# Side-chain swaps in a minibinder against a biotin carboxyl carrier protein

The target was the bacterial biotin carboxyl carrier protein subunit of acetyl-CoA carboxylase.

Target sequence: MRRLRITIGNRSYDVTVEDLTERDPYQPVSAPHHVAPPPGPAPTAPTSAQAAPHPPAAAGAVTSPMAGVIKSVLVKPSDQVKQGEPLVVLEAMKMENHIAAHVAGTVKTIHVKDGDSVREGHVLLELE

Starting binder sequence: SPTKLVRVTANVEDDDTGEVYTETVEVEVEVDEGVSSESREIMAILLATNMMQARDRRKRGIKEPRLYRITITKPDGRVLPFINRVAPAPNQ

The predicted pose of the binder on its target:
Amino acid sequence: MRRLRITIGNRSYDVTVEDLTERDPYQPVSAPHHVAPPPGPAPTAPTSAQAAPHPPAAAGAVTSPMAGVIKSVLVKPSDQVKQGEPLVVLEAMKMENHIAAHVAGTVKTIHVKDGDSVREGHVLLELE
Amino acid sequence: SPTKLVRVTANVEDDDTGEVYTETVEVEVEVDEGVSSESREIMAILLATNMMQARDRRKRGIKEPRLYRITITKPDGRVLPFINRVAPAPNQ
Repeated sequence: MRRLRITIGNRSYDVTVEDLTERDPYQPVSAPHHVAPPPGPAPTAPTSAQAAPHPPAAAGAVTSPMAGVIKSVLVKPSDQVKQGEPLVVLEAMKMENHIAAHVAGTVKTIHVKDGDSVREGHVLLELE
Repeated sequence: SPTKLVRVTANVEDDDTGEVYTETVEVEVEVDEGVSSESREIMAILLATNMMQARDRRKRGIKEPRLYRITITKPDGRVLPFINRVAPAPNQ
């Protein structure tokens, strides 16, 4: 894993890059077996780490992290998706970025189609 | 569409090698109507990160596509997750 502190102008961003392909060829995603330690989840205070198992509508809404053009929508309404599964291909700066599901769920509503222009924070689709 | 050259400087900590270093790259980002300067910065960060990862793969002799989780934490603390395959460098 690589950690980058990136500076552009007077702004600073923290970036982490995790290689999902070779870290564990048996389990390529670092998904824990029961997603939480066996005793830990019950007494844990709420954190910004998104530990909630049934997140609010904002946690089910998949938003664009940047301005760009929708190249492809990879899923259809009622499709079931896993956490980390690519949902939408966003073209920005001649680069294809796969916007992934942040939670497992079923695709409820898709708000965009191929060729749509989107801005940062634009809702692309909803999971339930 | 017009483009703007953005210089990206990264202080890198590599957990696999234990190296700490600084790398600077320049990337071209498109300047479109309705694109905020913050959105251009995010685009520049993704482009630069992909270039740095492609250089690292070449140094290590990795030829297969790799799947990366790229997480950007903005100055306000908001976290932007991406899943990205590192493409070959342009005009390799």

All structures and binding effects were computed rather than measured.

## 1. Positions 49 and 66

The first variant put phenylalanine in place of binder Thr49, which grazed target Ile6, Val15 and Val17, and histidine in place of Arg66, which rested on target Thr21. It yielded predicted binding about equivalent to that of the parent, the best design so far, which was retained. Phe49 met target Val17 and His66 hydrogen-bonded to target Asp19, but losses elsewhere may have offset these gains.

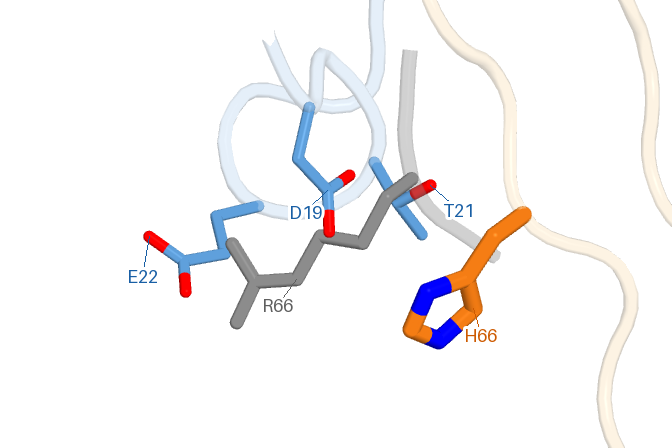
Histidine (orange) in place of binder Arg66 (gray), with target Asp19, Thr21 and Glu22 (blue). Only one of the repeated predictions is pictured each time, with dashes for its possible hydrogen bonds; a bond that most other predictions lack is treated as absent in the text.

## 2. Positions 13, 43, 45 and 70

Lysine stood in place of Glu13, leucine of Met43, threonine of Ile45 and valine of Ile70. On the target, the originals had contacted, respectively, Arg3; Met66 and Met93; Ile6, Ile8 and Tyr13; and Val17. Predicted affinity was roughly maintained, and the parent stayed. Leu43 and Val70 preserved their hydrophobic contacts, whereas Thr45 kept only target Ile6 and Lys13 brought like charge near target Arg3. The combination apparently tolerated both drawbacks.

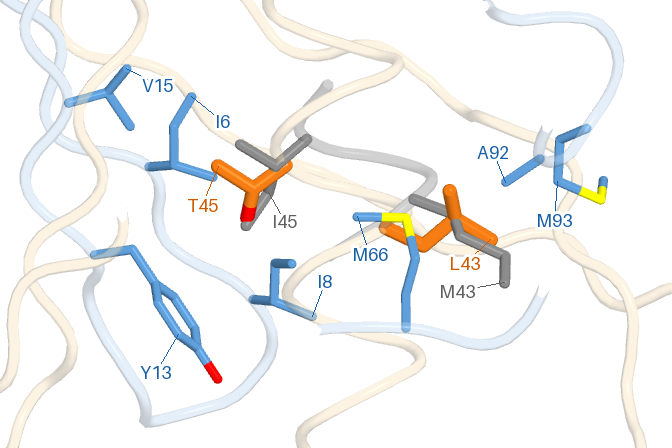
Threonine in place of Ile45 and leucine in place of Met43, with target Ile6, Ile8, Tyr13, Met66 and Met93.

## 3. Positions 41 and 81

Aspartate went in place of helix residue Glu41, which contacted target Ile8, Arg11 and Tyr13, and isoleucine in place of Pro81, which had no lasting partner. In predicted binding, the advantage went to the variant by a wide margin, and it became the parent.

Asp41 preserved the salt bridge to target Arg11 and the hydrogen bond to target Tyr13. Ile81, on the fourth strand, settled against target Gly84 and Ala100 and formed a backbone hydrogen bond with the latter. Proline lacks the amide hydrogen used in strand pairing, so its removal plausibly helped, although neither swap was tested alone.

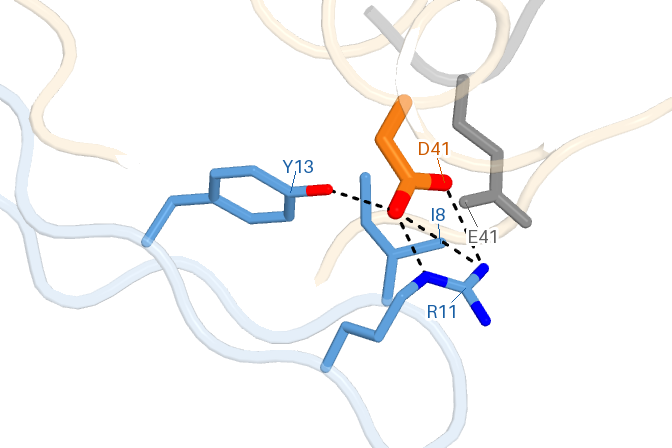
Aspartate in place of Glu41, with target Ile8, Arg11 and Tyr13.

## 4. Positions 45, 47, 66 and 70

This variant had phenylalanine in place of Ile45, glutamate of Leu47, valine of Arg66 and tyrosine of Ile70. Ile45 had covered target Ile6, Ile8, Tyr13 and Val15, Leu47 had met target Met93, and Arg66 had paired with target Asp19; Ile70 was peripheral. Under these swaps, modelled binding was far worse, and none was kept. Phe45 lost target Ile8 and Tyr13, Glu47 withdrew from the methionine, and Val66 could form no salt bridge. Together these losses probably outweighed Tyr70's packing against target Val15 and Val17.

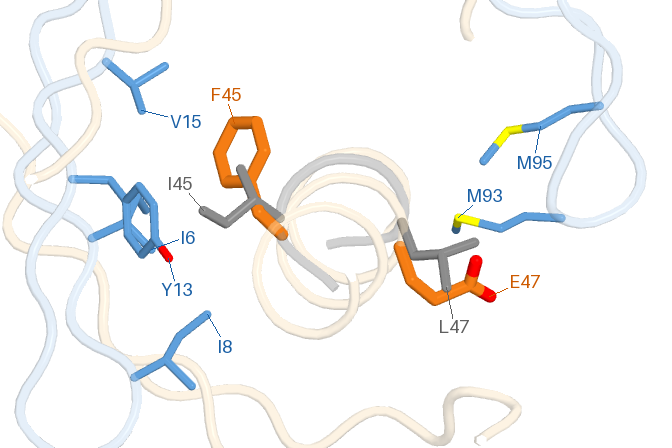
Phenylalanine in place of Ile45 and glutamate in place of Leu47, with target Ile6, Ile8, Tyr13, Val15 and Met93.

## 5. Positions 45 and 69

Threonine in place of Ile45, at the same hydrophobic patch, accompanied proline in place of Arg69, which held target Glu18 by a backbone hydrogen bond and a salt bridge. The pair seemed to hurt predicted binding severely and was discarded. The binder docked differently, and Pro69 lost both links. Since Thr45 had been tolerated earlier, disruption of the third strand's pairing by proline was the likelier cause.

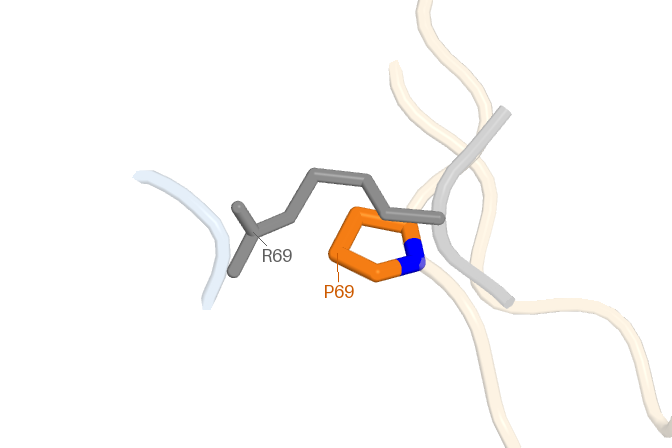
Proline in place of Arg69, with the parent superimposed on the variant's pose.

## 6. Positions 67 and 70

Lysine was put in place of Leu67, which packed and paired backbones with target Leu20, and valine in place of Ile70, which skimmed target Val15 to Val17. This yielded a binder predicted to be looser, so the parent remained. Lys67 kept both interactions and added a backbone hydrogen bond to target Thr21, while Val70 stayed peripheral. The contacts did not explain the decline.

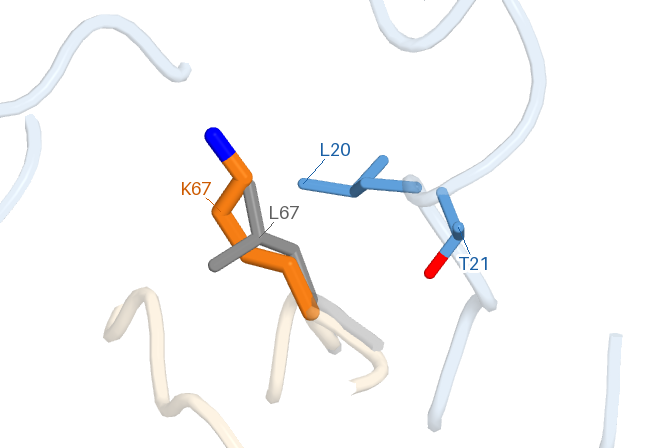
Lysine in place of Leu67, with target Leu20 and Thr21.

## 7. Positions 53 and 84

Leucine went in place of Gln53, which lay against target Val17, and histidine in place of Asn84, which only brushed target Met95 to His98. Predicted affinity improved, and both swaps were carried forward. Leu53 offered the valine a fully nonpolar partner, while His84 packed against and hydrogen-bonded to target Asn97. Either change could have supplied the gain.

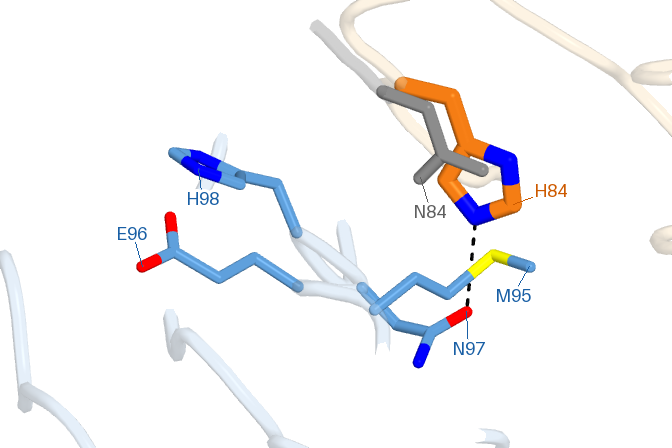
Histidine in place of Asn84, with target Met95, Glu96, Asn97 and His98.

## 8. Positions 70 and 72

The third strand received leucine in place of the peripheral Ile70 and lysine in place of Ile72, which touched target Tyr13 and Val15. The computed advantage lay heavily with the parent, which was kept. Leu70 reached target Val17 and Lys72 retained both neighbours, but binder Ile45 lost target Ile8 and binder Lys74 lost target Tyr13. Placing a charge against this hydrophobic surface was probably costly.

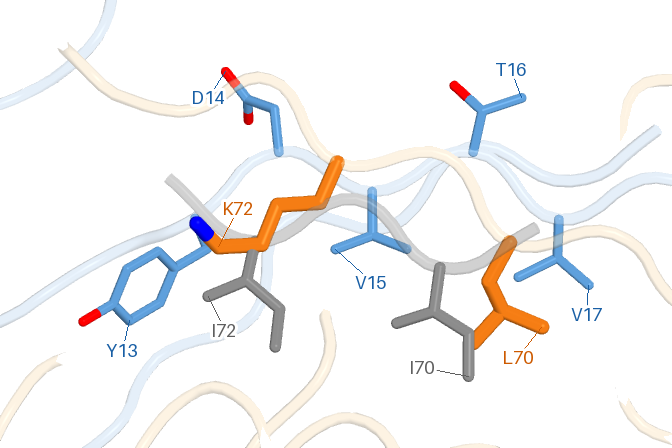
Lysine in place of Ile72 and leucine in place of Ile70, with target Tyr13 through Val17.

## 9. Positions 12 and 42

Tyrosine stood in place of Val12, which contacted target Leu4, and methionine in place of Ile42, which scarcely reached target Tyr13, Pro65 and Met66. Under these swaps, predicted binding was much worse, and both were dropped. Tyr12 still met the leucine and Met42 engaged target Tyr13, but binder Glu13 lost its backbone bond and salt bridge to target Arg3. The bulky ring may have pried the first strand away.

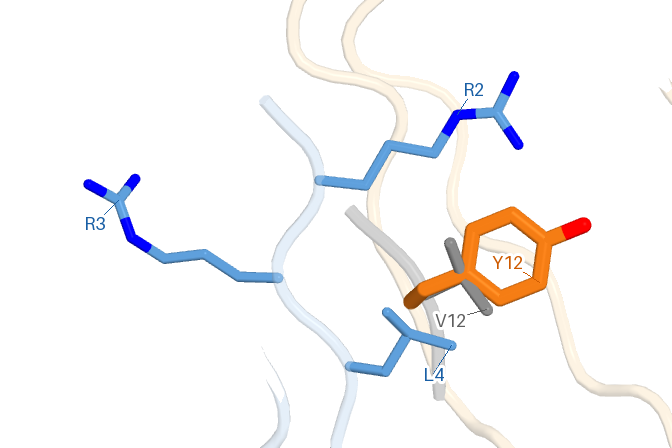
Tyrosine in place of Val12, with target Arg2, Arg3 and Leu4.

## 10. Positions 36 and 41

Alanine went in place of loop residue Ser36, which hydrogen-bonded to target Glu120, and arginine in place of Asp41, the salt-bridge partner of target Arg11. The swaps appeared to harm modelled binding greatly and were not retained. Ala36 lost the hydrogen bonds, and Arg41, though still bonded to target Tyr13, now faced a like charge. Both changes plausibly contributed.

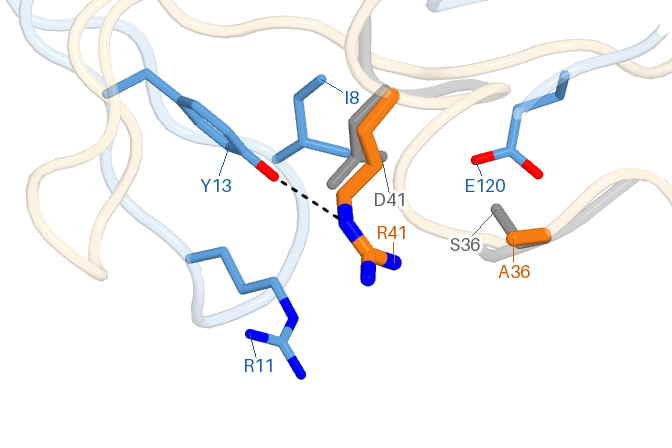
Arginine in place of Asp41 and alanine in place of Ser36, with target Ile8, Arg11, Tyr13 and Glu120.

## 11. Positions 34 and 67

This variant carried aspartate in place of Gly34, at the fringe of target Glu120, and arginine in place of Leu67, the partner of target Leu20. It yielded about the same predicted affinity, leaving the parent unchanged. Asp34 remained marginal. Arg67 gave up packing but preserved the backbone bonds to target Leu20 and Thr21, suggesting that the leucine's packing was dispensable.

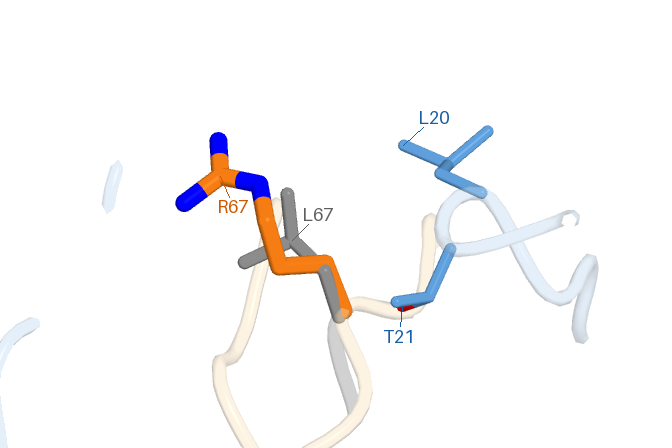
Arginine in place of Leu67, with target Leu20 and Thr21.

## 12. Positions 35 and 53

Histidine was put in place of Val35, which grazed target Glu120, and tryptophan in place of Leu53, which touched target Val17. Computed affinity worsened, and the parent stayed. His35 hydrogen-bonded to the backbone of target Ala67, and Trp53 spread across target Arg2, Leu4 and Val17, but binder Ile83 lost target Leu20. The added bulk may have disturbed the fit, though the contacts gave no clear explanation.

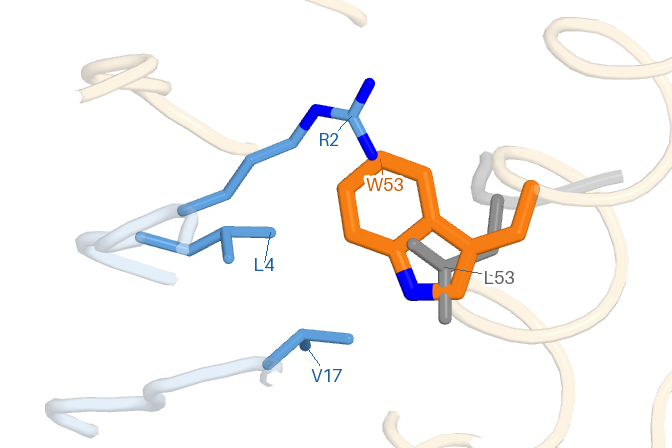
Tryptophan in place of Leu53, with target Arg2, Leu4 and Val17.

## 13. Positions 35 and 69

Arginine in place of Val35, near target Glu120, was combined with aspartate in place of Arg69, which bridged to target Glu18. The parent held a large advantage in predicted binding and was retained. Arg35 gained a salt bridge to target Glu120, while Asp69 kept its backbone bond but set a negative charge beside target Glu18. That repulsion probably outweighed the new attraction.

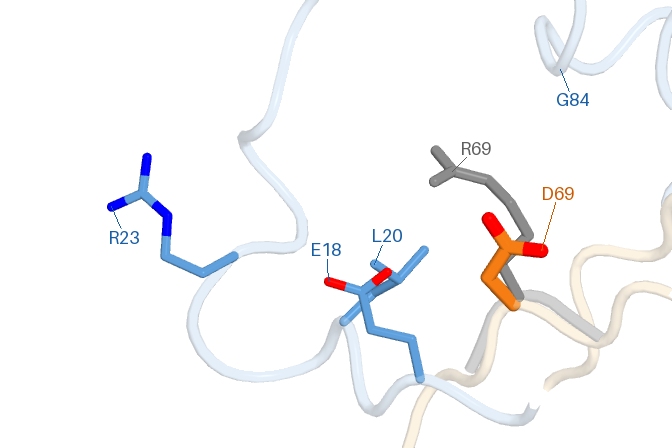
Aspartate in place of Arg69, with target Glu18, Leu20, Arg23 and Gly84.

## 14. Positions 4, 9, 57 and 59

Arginine stood in place of Lys4, proline of Thr9, leucine of Arg57 and arginine of Lys59. Only Thr9 had made a persistent contact, a backbone hydrogen bond with target Thr7. Under these swaps, predicted binding was better, and the variant became the parent.

Pro9 lost that bond, and the first strand's pairing slid by two residues: binder Asn11 moved from target Arg5 to Thr7, binder Val12 from target Leu4 to Ile6, and binder Glu13 from target Arg3 to Arg5. Arg4 and Leu57 found no stable partners, and Arg59 approached the like-charged target Arg2. Proline may have favored a better-fitting register, but its effect was not isolated.

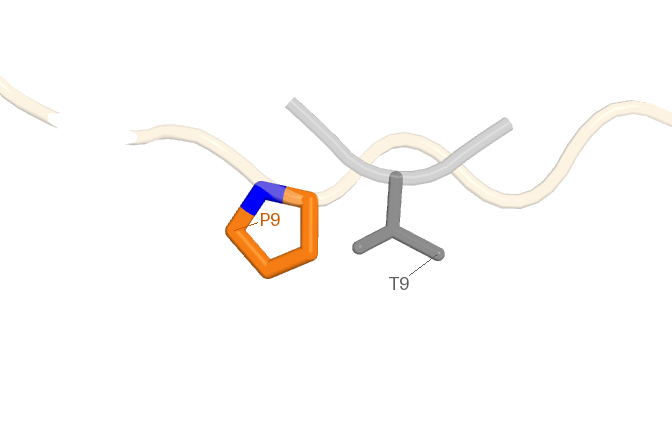
Proline in place of Thr9, with the parent superimposed on the variant's pose.

## 15. Positions 12 and 53

Isoleucine went in place of Val12, now against target Ile6, and methionine in place of Leu53, against target Val17. The pair seemed about neutral for predicted binding and was not adopted. Each new residue kept the same partner, suggesting that both sites accepted aliphatic side chains of similar size.

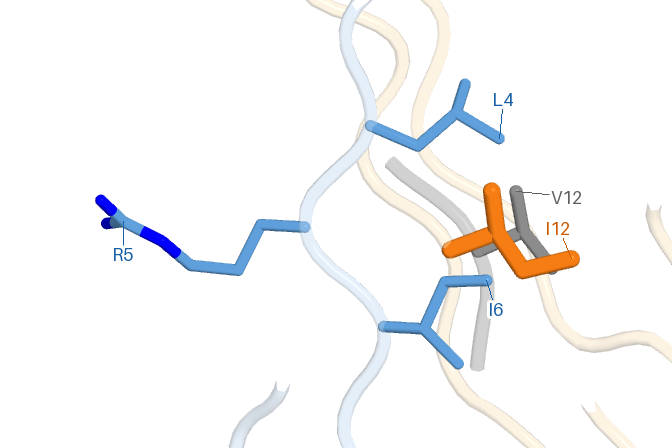
Isoleucine in place of Val12, with target Leu4, Arg5 and Ile6.

## 16. Positions 14 and 52

Glutamine was put in place of Asp14 and aspartate in place of Met52. Both originals had touched target Arg2 and Leu4, with Asp14 forming a salt bridge to the arginine. The swaps yielded a binder modelled as roughly equivalent, and the parent remained. Gln14 lost the bridge while Asp52 formed one to the same arginine, so moving the charge from strand to helix may have balanced out.

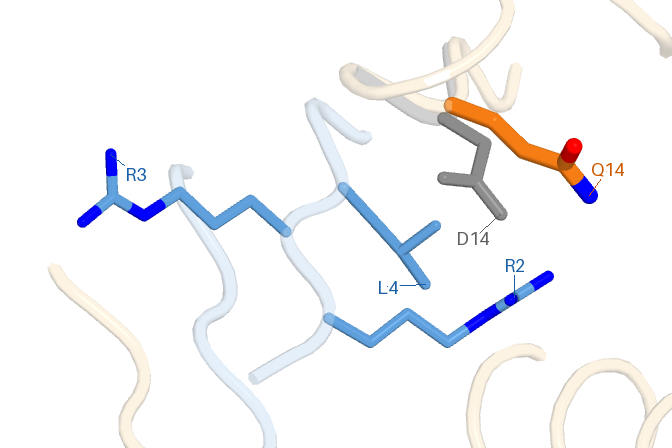
Glutamine in place of Asp14, with target Arg2, Arg3 and Leu4.

## 17. Positions 46 and 71

Phenylalanine stood in place of Leu46, which leaned on target Met93, and tyrosine in place of Thr71, which paired backbones with target Thr16. Predicted affinity worsened sharply, and neither swap was kept. Yet Phe46 added target Met95 and Asn97 as neighbours, and Tyr71 kept its pairing and hydrogen-bonded to target Glu18. Binder Ile83 lost target Leu20, hinting at crowding, but the contacts did not account for so large a fall.

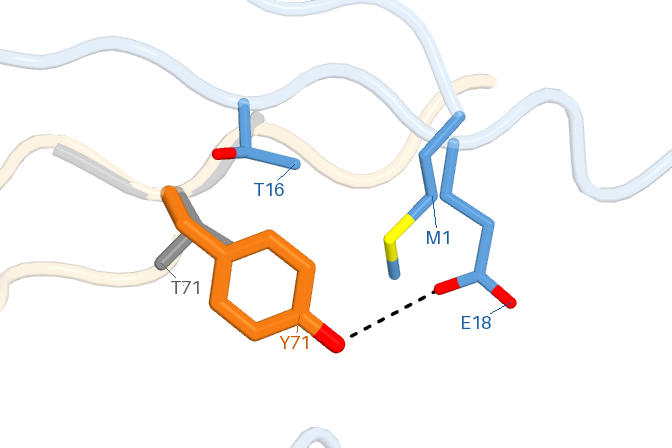
Tyrosine in place of Thr71, with target Met1, Thr16 and Glu18.

## 18. Positions 28, 36, 42 and 69

This variant had aspartate in place of Glu28, tyrosine of Ser36, methionine of Ile42 and histidine of Arg69. Their respective target partners had been Lys94 (faintly), Glu120, Tyr13 and Glu18. The predicted advantage went to the parent, which stood. Tyr36 traded its hydrogen bonds for packing on target Arg11, and His69 kept the backbone bond but lost the salt bridge. These polar losses offered a likely explanation, although Met42, still against target Tyr13, could not be excluded.

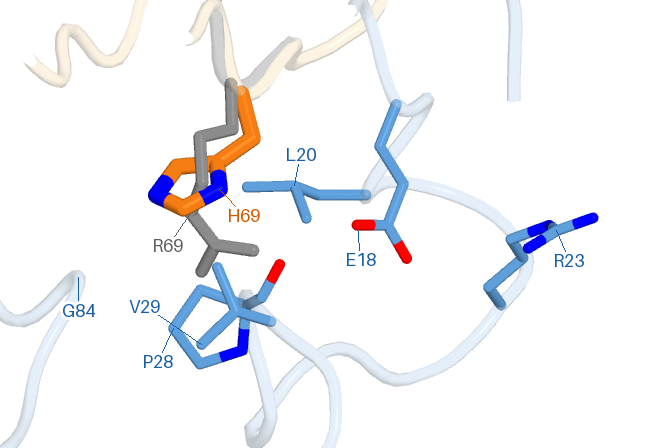
Histidine in place of Arg69, with target Glu18, Leu20, Val29 and Gly84.

## The resulting design and the target's preferences

The best design was variant 14, predicted to bind far better than the start. It carried Asp41 and Ile81 from variant 3, Leu53 and His84 from variant 7, and its own Arg4, Pro9, Leu57 and Arg59.

Final binder sequence: SPTRLVRVPANVEDDDTGEVYTETVEVEVEVDEGVSSESRDIMAILLATNMMLARDLRRRGIKEPRLYRITITKPDGRVLIFIHRVAPAPNQ

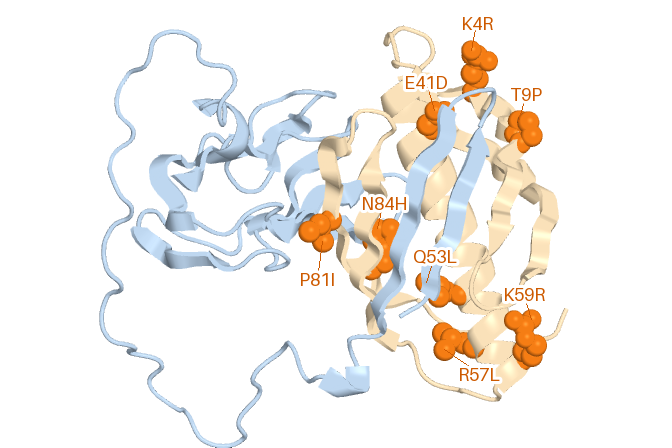
The final complex, with the target pale blue, the binder pale orange and side chains differing from the start as orange spheres.

The predictions favored backbone pairing along three binder strands: residues 11 to 15 with target Thr7 to Arg3, residues 67 to 73 with target Leu20 to Asp14, and Ile81 and Ile83 with target Ala100 and His98. Histidine at 84 added a hydrogen bond to target Asn97.

They also favored moderately sized hydrophobic side chains: at binder positions 12, 45 and 72 against target Ile6, Ile8 and Tyr13; at 43, 46 and 47 around target Met93; and at 53 against target Val17. The preferred polar anchors were an acid at 41 for target Arg11, arginine at 69 for target Glu18, and serine at 36 for target Glu120. An acid at either 14 or 52 could serve target Arg2.

Because swaps were made in groups, the liabilities remained inferences. The predictions disfavored designs with reversed charge at 41 or 69, charge at the hydrophobic positions 47 or 72, or aromatic bulk at 12, 45, 46, 53 or 71, even where it added contacts. Proline depended on context: it accompanied a gain at position 9, but was best avoided at 69 and 81, where the backbone paired with the target.